A nanobody against a Bacteroidota lipocalin-like protein

The starting design was a 124-residue nanobody that set its CDR3 loop against the strands of a lipocalin-like domain-containing protein from Bacteroidota, with CDR2 alongside. All structures and binding changes described here were computed, and none was observed in an experiment.

Target sequence: MNNKIRITIFVVVLFTFSVYNVNAQTVDKDDLIKKWYLDTYKIGVEKYPPSKKEKNDYILFKKDMTFISMSEGKKESGVWMLNTNGNYIMMTDDKREKVKAYIRTLTPEVLALCFDIKEIREVEICYKSNL

Starting nanobody: EVQLVESGGGLVRAGGSLRLSCAASLRGGDIVNYIMGWFRQDPGKEREFVAAIFWRSGATSYPDSVKGRFTISKDNARNAVYLQMNNLKPEDTAVYYCAVKLRFHPFRRRYDYWGQGTQVTVSS

Modelled complex:
């Protein structure tokens, strides 16, 4: 009699744990506000290092909703906005070109983005934070 | 320095095939990962992306307008890329440009080096 009651409690705990995991993927813009250094390109399951010229590349998202993008010593800037429903960052550069950056991973140390740009759409660009 | 030389353009009937070539003069020592691509342009219109290949992995990308008809490939020994164009249509008529992109950065969308272009004309 007592063993059946214990099994029932165990099953209820497993269900609640699964529900919490499904609801844990909320993206907060404060998690993005830091400098993200280019680390890895991923295409399918294959990973590739950046070139030597890209070793200091980064994206910095600022609290004032501007960004700086560094590519081989050349800075570009613009404004950004987080769309939590679509899990993407809308970025508008200083030439008024808009691009969606879909968030694949966001942790305190890792940001992985897929940009909606035809020639690189299949590339997951992985960044790391030193903080 | 990077130099790009296209060849293989010409006149072809609709439904036919052409193979474009692009020979690249690249320094390989500090260029580990780059994209080679094909673009096309009609007079008075914006340049259109046609195909790209990641040099190191061989991964390819195409727009829907040419997917299944066009194939980009590479020859490591020749530092060359090819564009095989099958089942050509009159709307494929354009000047075709080879290009190299040394950066994957999303806000450096321009390819860094361009060829002079080769004309493709598809007659009905």

Numbering runs sequentially along each chain, not by an antibody scheme. In CDR3, Phe104 lay against target Tyr41, Pro106 against target Phe115, and Phe107 among target Phe67, Ser69, Met91, Asp93 and Val99. His105 hydrogen-bonded to target Ser69, while Arg103 and Arg109 formed salt bridges with target Glu72 and Glu97. In CDR2, Phe54 covered target Ile43 and Val123, and Arg56 leaned on target Tyr48. This design was the first reference, the running best on which each round's edits were made and against which they were judged.

Round 1 changed Thr60 to Ile, and predicted affinity stayed about the same. This CDR2 threonine only grazed target Glu122, and isoleucine found no lasting contact, so there was probably little to gain or lose. Thr60 was retained.

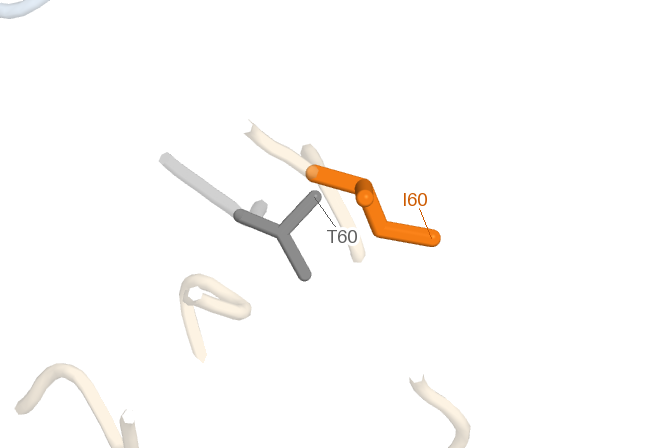
Thr60 to Ile, with the old side chain in gray and the new in orange; target residues, blue in the close-ups, are too distant to appear here. Each close-up shows one of several predicted models, with close polar atoms joined by dashes; the description keeps to bonds found in a majority of the models.

Round 2 changed Arg103 to Thr and gave a better predicted binder. Arginine's packing and salt bridge with target Glu72 gave way to a hydrogen bond with target Glu54, and Asn33 in CDR1 gained one to the backbone of target Pro49. The shorter side chain may have let the loops settle more favorably, outweighing the lost charge pair. This became the reference.

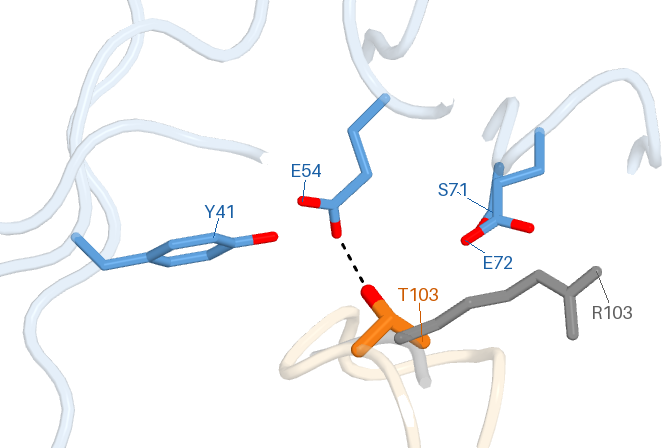
Arg103 to Thr, with target Tyr41, Glu54, Ser71 and Glu72.

In round 3, Phe107 to Tyr decreased predicted affinity. The ring kept most of its neighbors but exchanged target Ser69 for Glu76. A hydroxyl is costly to bury without a good partner, which may explain its poor fit beside target Phe67, Met91 and Val99. The edit was dropped.

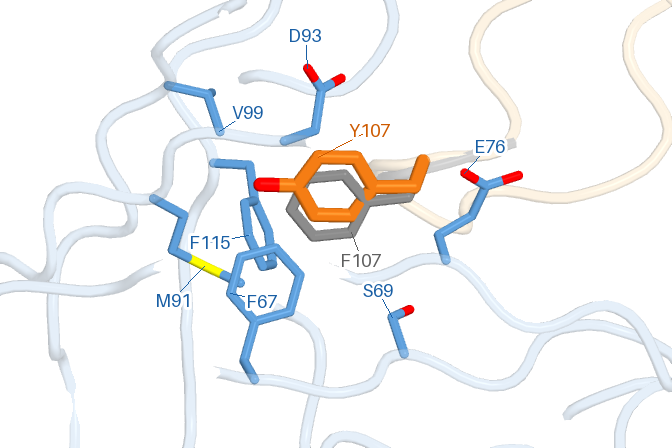
Phe107 to Tyr, with target Phe67, Ser69, Glu76, Met91 and Val99.

Round 4 combined Ser57 to Arg, Phe104 to Arg and His105 to Tyr, and underperformed badly in silico. In the reference, Ser57 touched target Ile43, Phe104 covered target Tyr41, Ile43 and Val123, and His105 bonded to target Ser69. The variant could not be placed reliably and was discarded. Bringing charges to a nonpolar patch was a plausible cause, though no edit could be singled out.

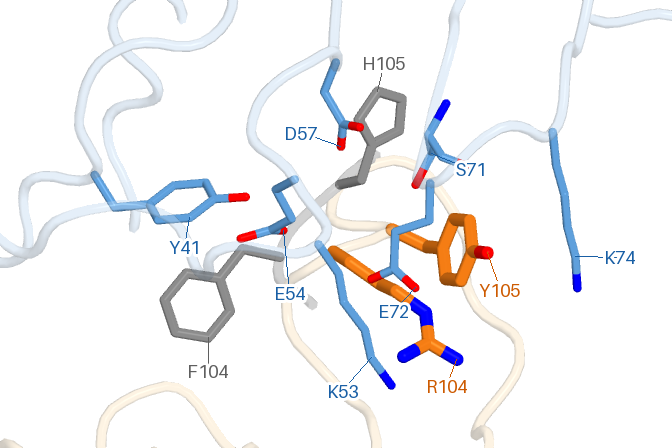
Phe104 to Arg and His105 to Tyr, laid onto the earlier design's pose, with target Tyr41, Glu54, Asp57 and Ser71.

In round 5, His105 to Val alone gave a far poorer predicted binder. Histidine had bonded to target Ser69 and rested on target Ser71, whereas the variant had no dependable binding position. Valine's branched side chain cannot hydrogen-bond and probably suited this polar spot badly. The reference stood.

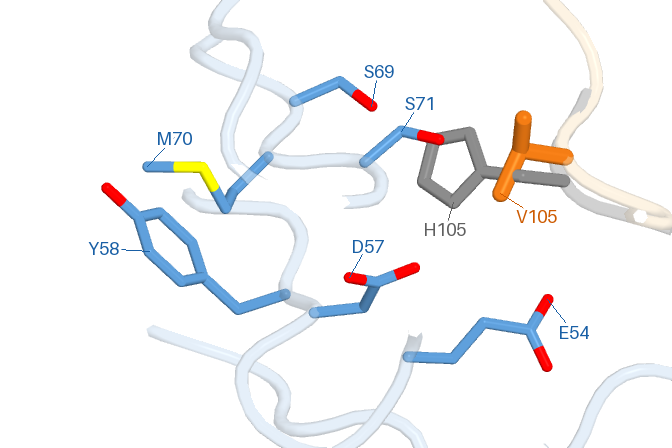
His105 to Val, with target Glu54, Asp57, Ser69 and Ser71.

Round 6 changed Arg56 to Lys, Phe104 to Leu and Tyr111 to His, which together were expected to reduce affinity. Lys56 still met target Tyr48, but Leu104 held only target Tyr41, losing Ile43 and Val123. His111 left target Glu119 and merely brushed Glu72, while His105 moved from target Ser69 and Ser71 to Tyr41 and Asp57. Thinner cover of the nonpolar patch may have contributed. None of the edits was kept.

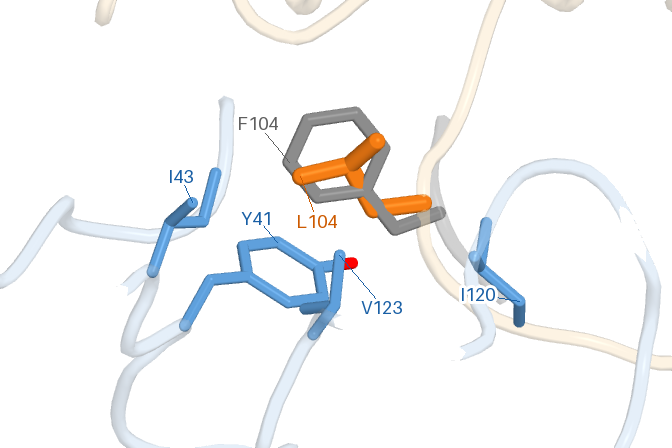
Phe104 to Leu, with target Tyr41, Ile43, Ile120 and Val123.

Round 7 changed Phe107 to Trp, Arg108 to Ile and Arg109 to Tyr, and predicted affinity decreased sharply. The edits enlarged a closely surrounded ring and removed the salt bridges from Arg108 to target Glu72 and from Arg109 to target Asp93 and Glu97. Either crowding or lost charge could have mattered, but no convincing complex emerged to show which. The reference was unchanged.

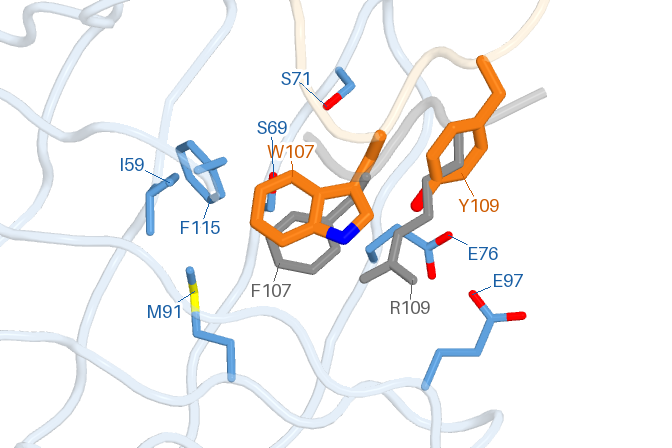
Phe107 to Trp and Arg109 to Tyr, with target Ile59, Met91, Glu97 and Phe115.

Round 8 joined Arg56 to His, Ser57 to Asn and Phe107 to Tyr in a design expected to be a much weaker binder. Its placement was too uncertain to read contacts from, and it was set aside. Tyr107 alone had cost less, suggesting that the CDR2 edits, at positions facing target Tyr48 and Ile43, added to the damage.

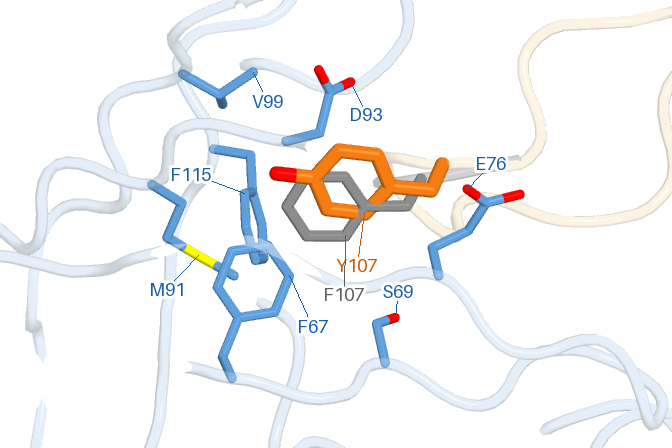
Phe107 to Tyr, with target Phe67, Met91, Asp93, Val99 and Phe115.

In round 9, Arg56 to Ser, Thr103 to His and Phe104 to Pro greatly underperformed in silico. The old residues had engaged target Tyr48, Glu54 and the Tyr41 patch, respectively, and the new ones yielded no trustworthy arrangement. Proline removed an aromatic ring and may have bent CDR3, though its share of the loss was unknown. All were dropped.

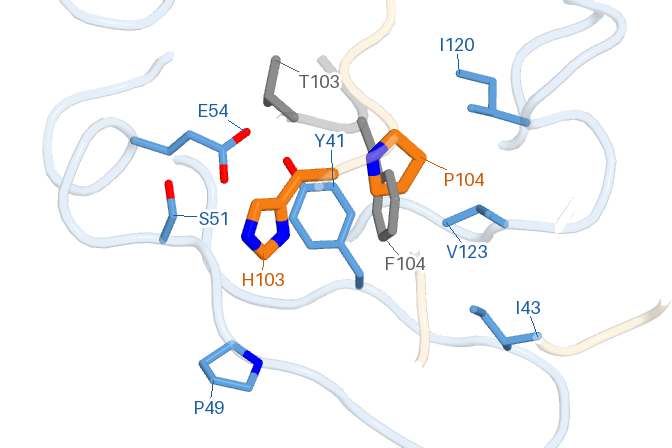
Phe104 to Pro and Thr103 to His, with target Tyr41, Ile43, Glu54 and Val123.

Round 10 changed Ser57 to Asp, producing a poorer predicted binder. Serine had sat against target Ile43, but aspartate only skimmed that residue and target Tyr48. A carboxylate likely preferred water to this largely nonpolar surface. Serine stayed.

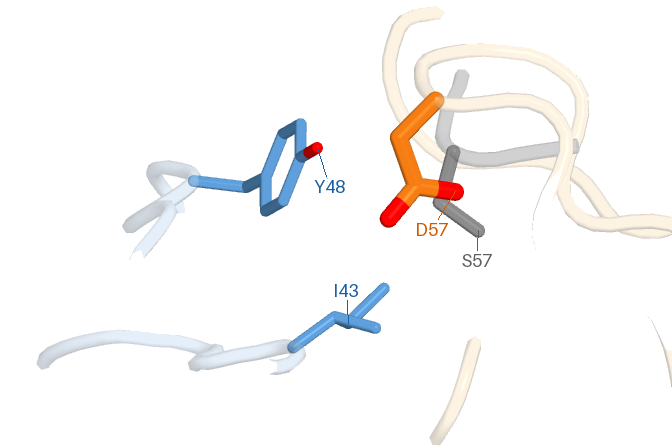
Ser57 to Asp, with target Ile43 and Tyr48.

In round 11, Ser61 to Asn left predicted affinity essentially unchanged. A faint contact with target Lys118 became a hydrogen bond to its backbone, which perhaps just replaced bonds to water. The edit was not carried forward.

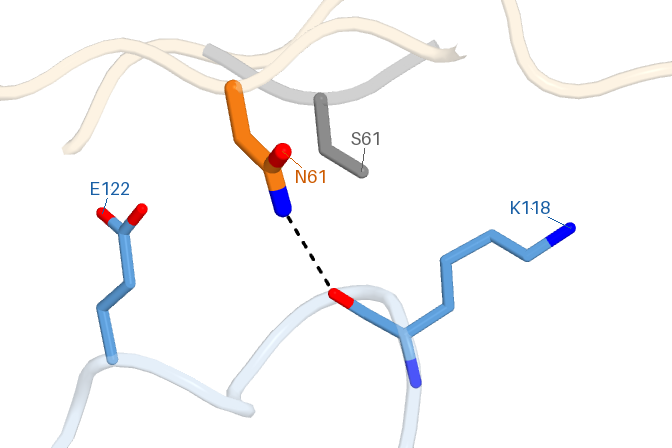
Ser61 to Asn, with target Lys118 and Glu122.

Round 12 combined Ser57 to Ala, Phe104 to Tyr and His105 to Asp, and outperformed the reference in silico. Ala57 reached target Tyr48 as well as Ile43, and Tyr104 preserved the phenylalanine's contacts. Asp105 hydrogen-bonded to target Ser71 instead of Ser69, despite lying near the like charges of target Glu54 and Asp57. Pro106 gained target Ile125, and Phe107 shifted from target Asp93 and Val99 toward Ile59 and Phe115. Better nonpolar packing may explain the gain, but the credit belonged to the set, which became the reference.

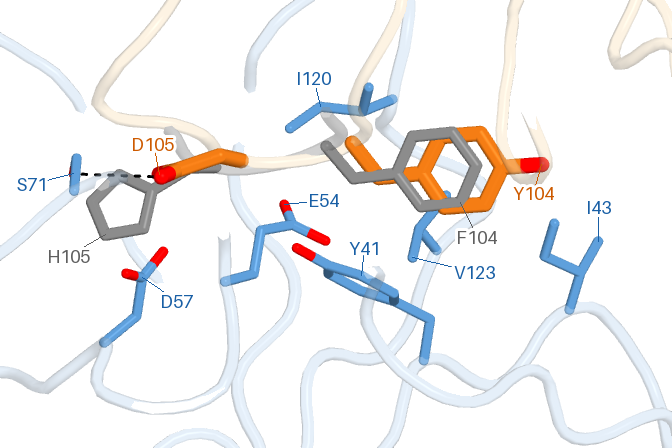
Phe104 to Tyr and His105 to Asp, with target Tyr41, Ile43, Glu54, Asp57 and Ser71.

Round 13 changed Asp30 to Glu, Phe54 to Trp and Phe107 to Arg, with a large decrease in predicted affinity. In CDR1, Glu30 lost aspartate's hold on target Ser51, Lys52 and Lys53, including its backbone hydrogen bonds. Trp54 added target Glu119 and Ile120, while Arg107 bonded to target Ser69 but lost Phe67 and Met91. A charge in the hydrophobic pocket and a loosened CDR1 were both likely costs. The variant was rejected.

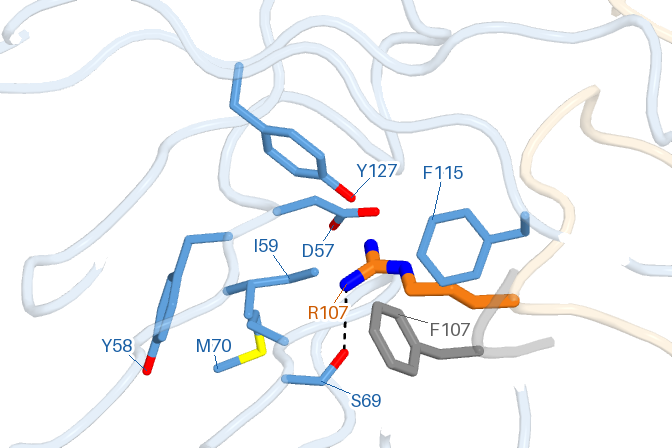
Phe107 to Arg, with target Asp57, Ile59, Ser69 and Phe115.

In round 14, Phe54 to Ile was expected to enhance affinity. Where the ring had pressed on target Ile43 and Val123, isoleucine only lightly touched them and target Glu119. Asn33 gained packing against target Tyr41 and Ser61 against target Lys118, while Ala57 and Tyr111 eased off target Tyr48 and Glu119. The local contacts did not explain the gain, though less bulk may have helped neighbors settle. The new reference carried Ile54.

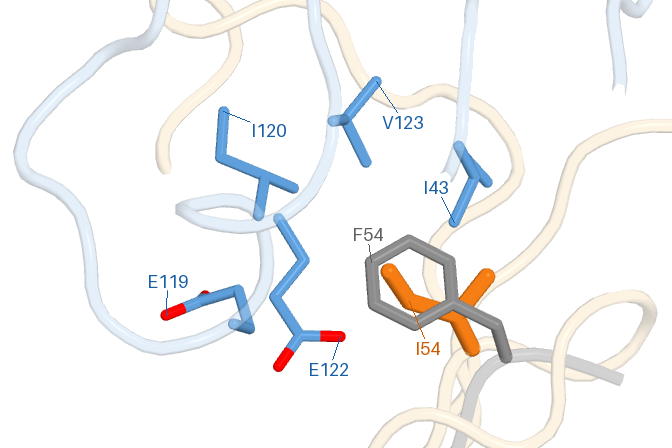
Phe54 to Ile, with target Ile43, Glu119 and Val123.

Round 15 changed Tyr111 to Leu and gave a much poorer predicted binder. Both residues made only glancing contact with target Glu119. The new packing by Asn33 and Ser61 disappeared, although Pro106 gained target Ile120. These shifts hardly accounted for so large a loss, so the tyrosine may have supported CDR3's shape. It was retained.

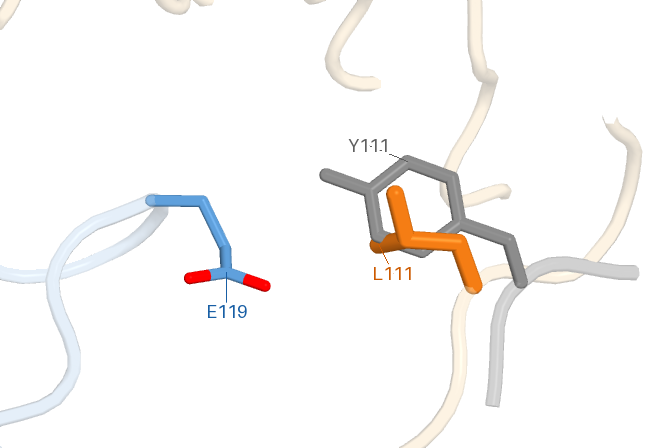
Tyr111 to Leu, with target Glu119.

In round 16, Asn33 to Leu, Thr103 to His and Pro106 to Glu roughly matched the reference in silico. Leu33 traded the bond to target Pro49 for packing on target Ile120 and Val123, His103 bonded to target Glu72 instead of Glu54, and Glu106 bonded to target Ser69 while staying against target Phe115. The nanobody shifted, and Asp30 lost part of its grip. Gains and losses apparently cancelled, and the reference remained.

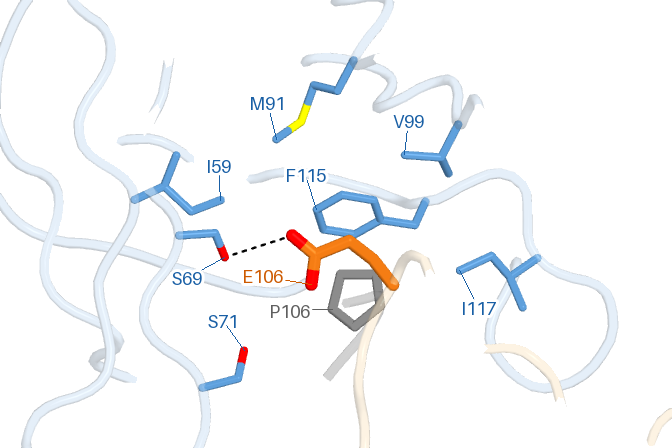
Pro106 to Glu, with target Ile59, Ser69, Ser71 and Phe115.

Round 17 changed Val32 to Leu, Ser61 to Asp and Arg109 to Pro, and the result was expected to be a weaker binder. Asp61 gained a salt bridge with target Arg121 and a bond to the backbone of target Glu119. However, Leu32 lost target Ser51, Asp30 loosened, and Pro109 gave up the salt bridge with target Glu97. The losses seemingly dominated, and the edits were dropped.

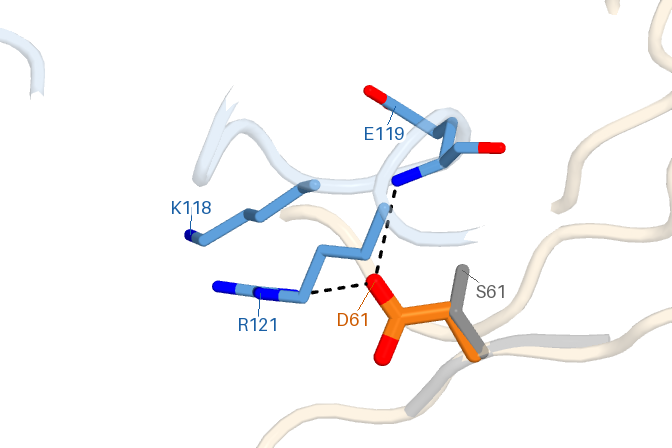
Ser61 to Asp, with target Lys118, Glu119 and Arg121.

Round 18 changed Gly29 to Glu, Arg56 to Ile and Ala59 to Val, and predicted affinity increased. Glu29 just reached target Lys52 where glycine had no stable contact, Ile56 kept the packing on target Tyr48, and Val59 rested on target Glu122, which alanine had only grazed. Branched nonpolar side chains may have fitted CDR2 more snugly, though no edit was tested alone. All were kept.

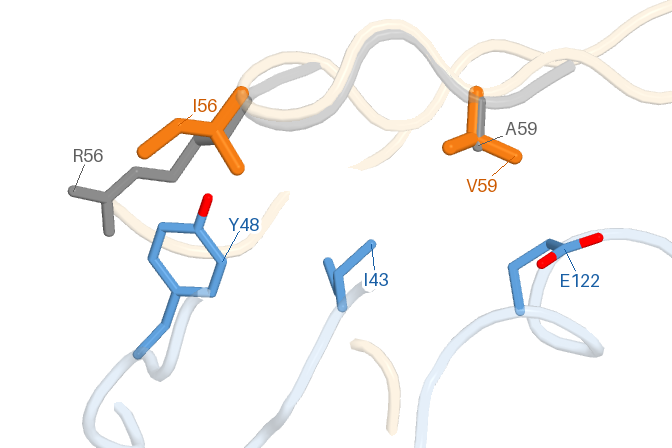
Arg56 to Ile and Ala59 to Val, with target Ile43, Tyr48 and Glu122.

The round 18 design was the best overall, a far better predicted binder than the start, with a confidently modelled interface. It carried Glu29, Ile54, Ile56, Ala57, Val59, Thr103, Tyr104 and Asp105.

Final nanobody: EVQLVESGGGLVRAGGSLRLSCAASLRGEDIVNYIMGWFRQDPGKEREFVAAIIWIAGVTSYPDSVKGRFTISKDNARNAVYLQMNNLKPEDTAVYYCAVKLTYDPFRRRYDYWGQGTQVTVSS

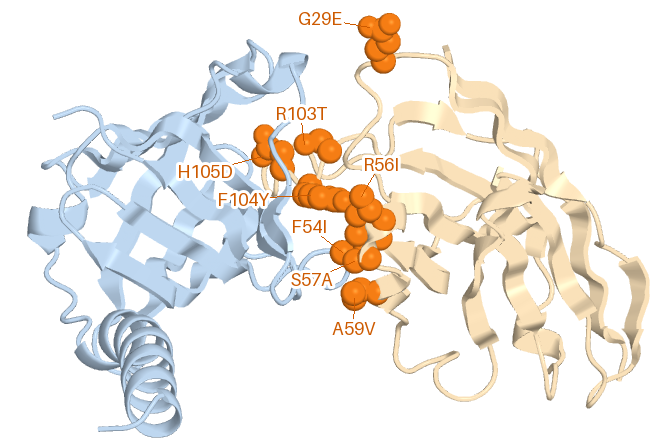
The final complex, with the target in pale blue, the nanobody in pale orange and side chains that differ from the start as orange spheres.

The predictions favored an interface carried by CDR3, with phenylalanine at 107 against target Ile59, Phe67, Met91 and Phe115, and an aromatic ring at 104 over target Tyr41, Ile43 and Val123. They preferred threonine to arginine at 103, a hydrogen-bonding histidine or aspartate at 105, and tyrosine at 111. Binder Arg108 and Arg109 paired with target glutamates and Asp30 held the target backbone at Lys52 and Lys53, though none was edited alone. In CDR2, the favored set was small or branched nonpolar residues at 54, 56, 57 and 59.

Single edits argued against Asp at binder position 57, Val at 105, Tyr at 107 and Leu at 111. Combined edits argued, less directly, against losing the ring at 104 or adding bulk or charge at 107. An extra hydrogen bond or salt bridge was no guarantee of higher predicted affinity.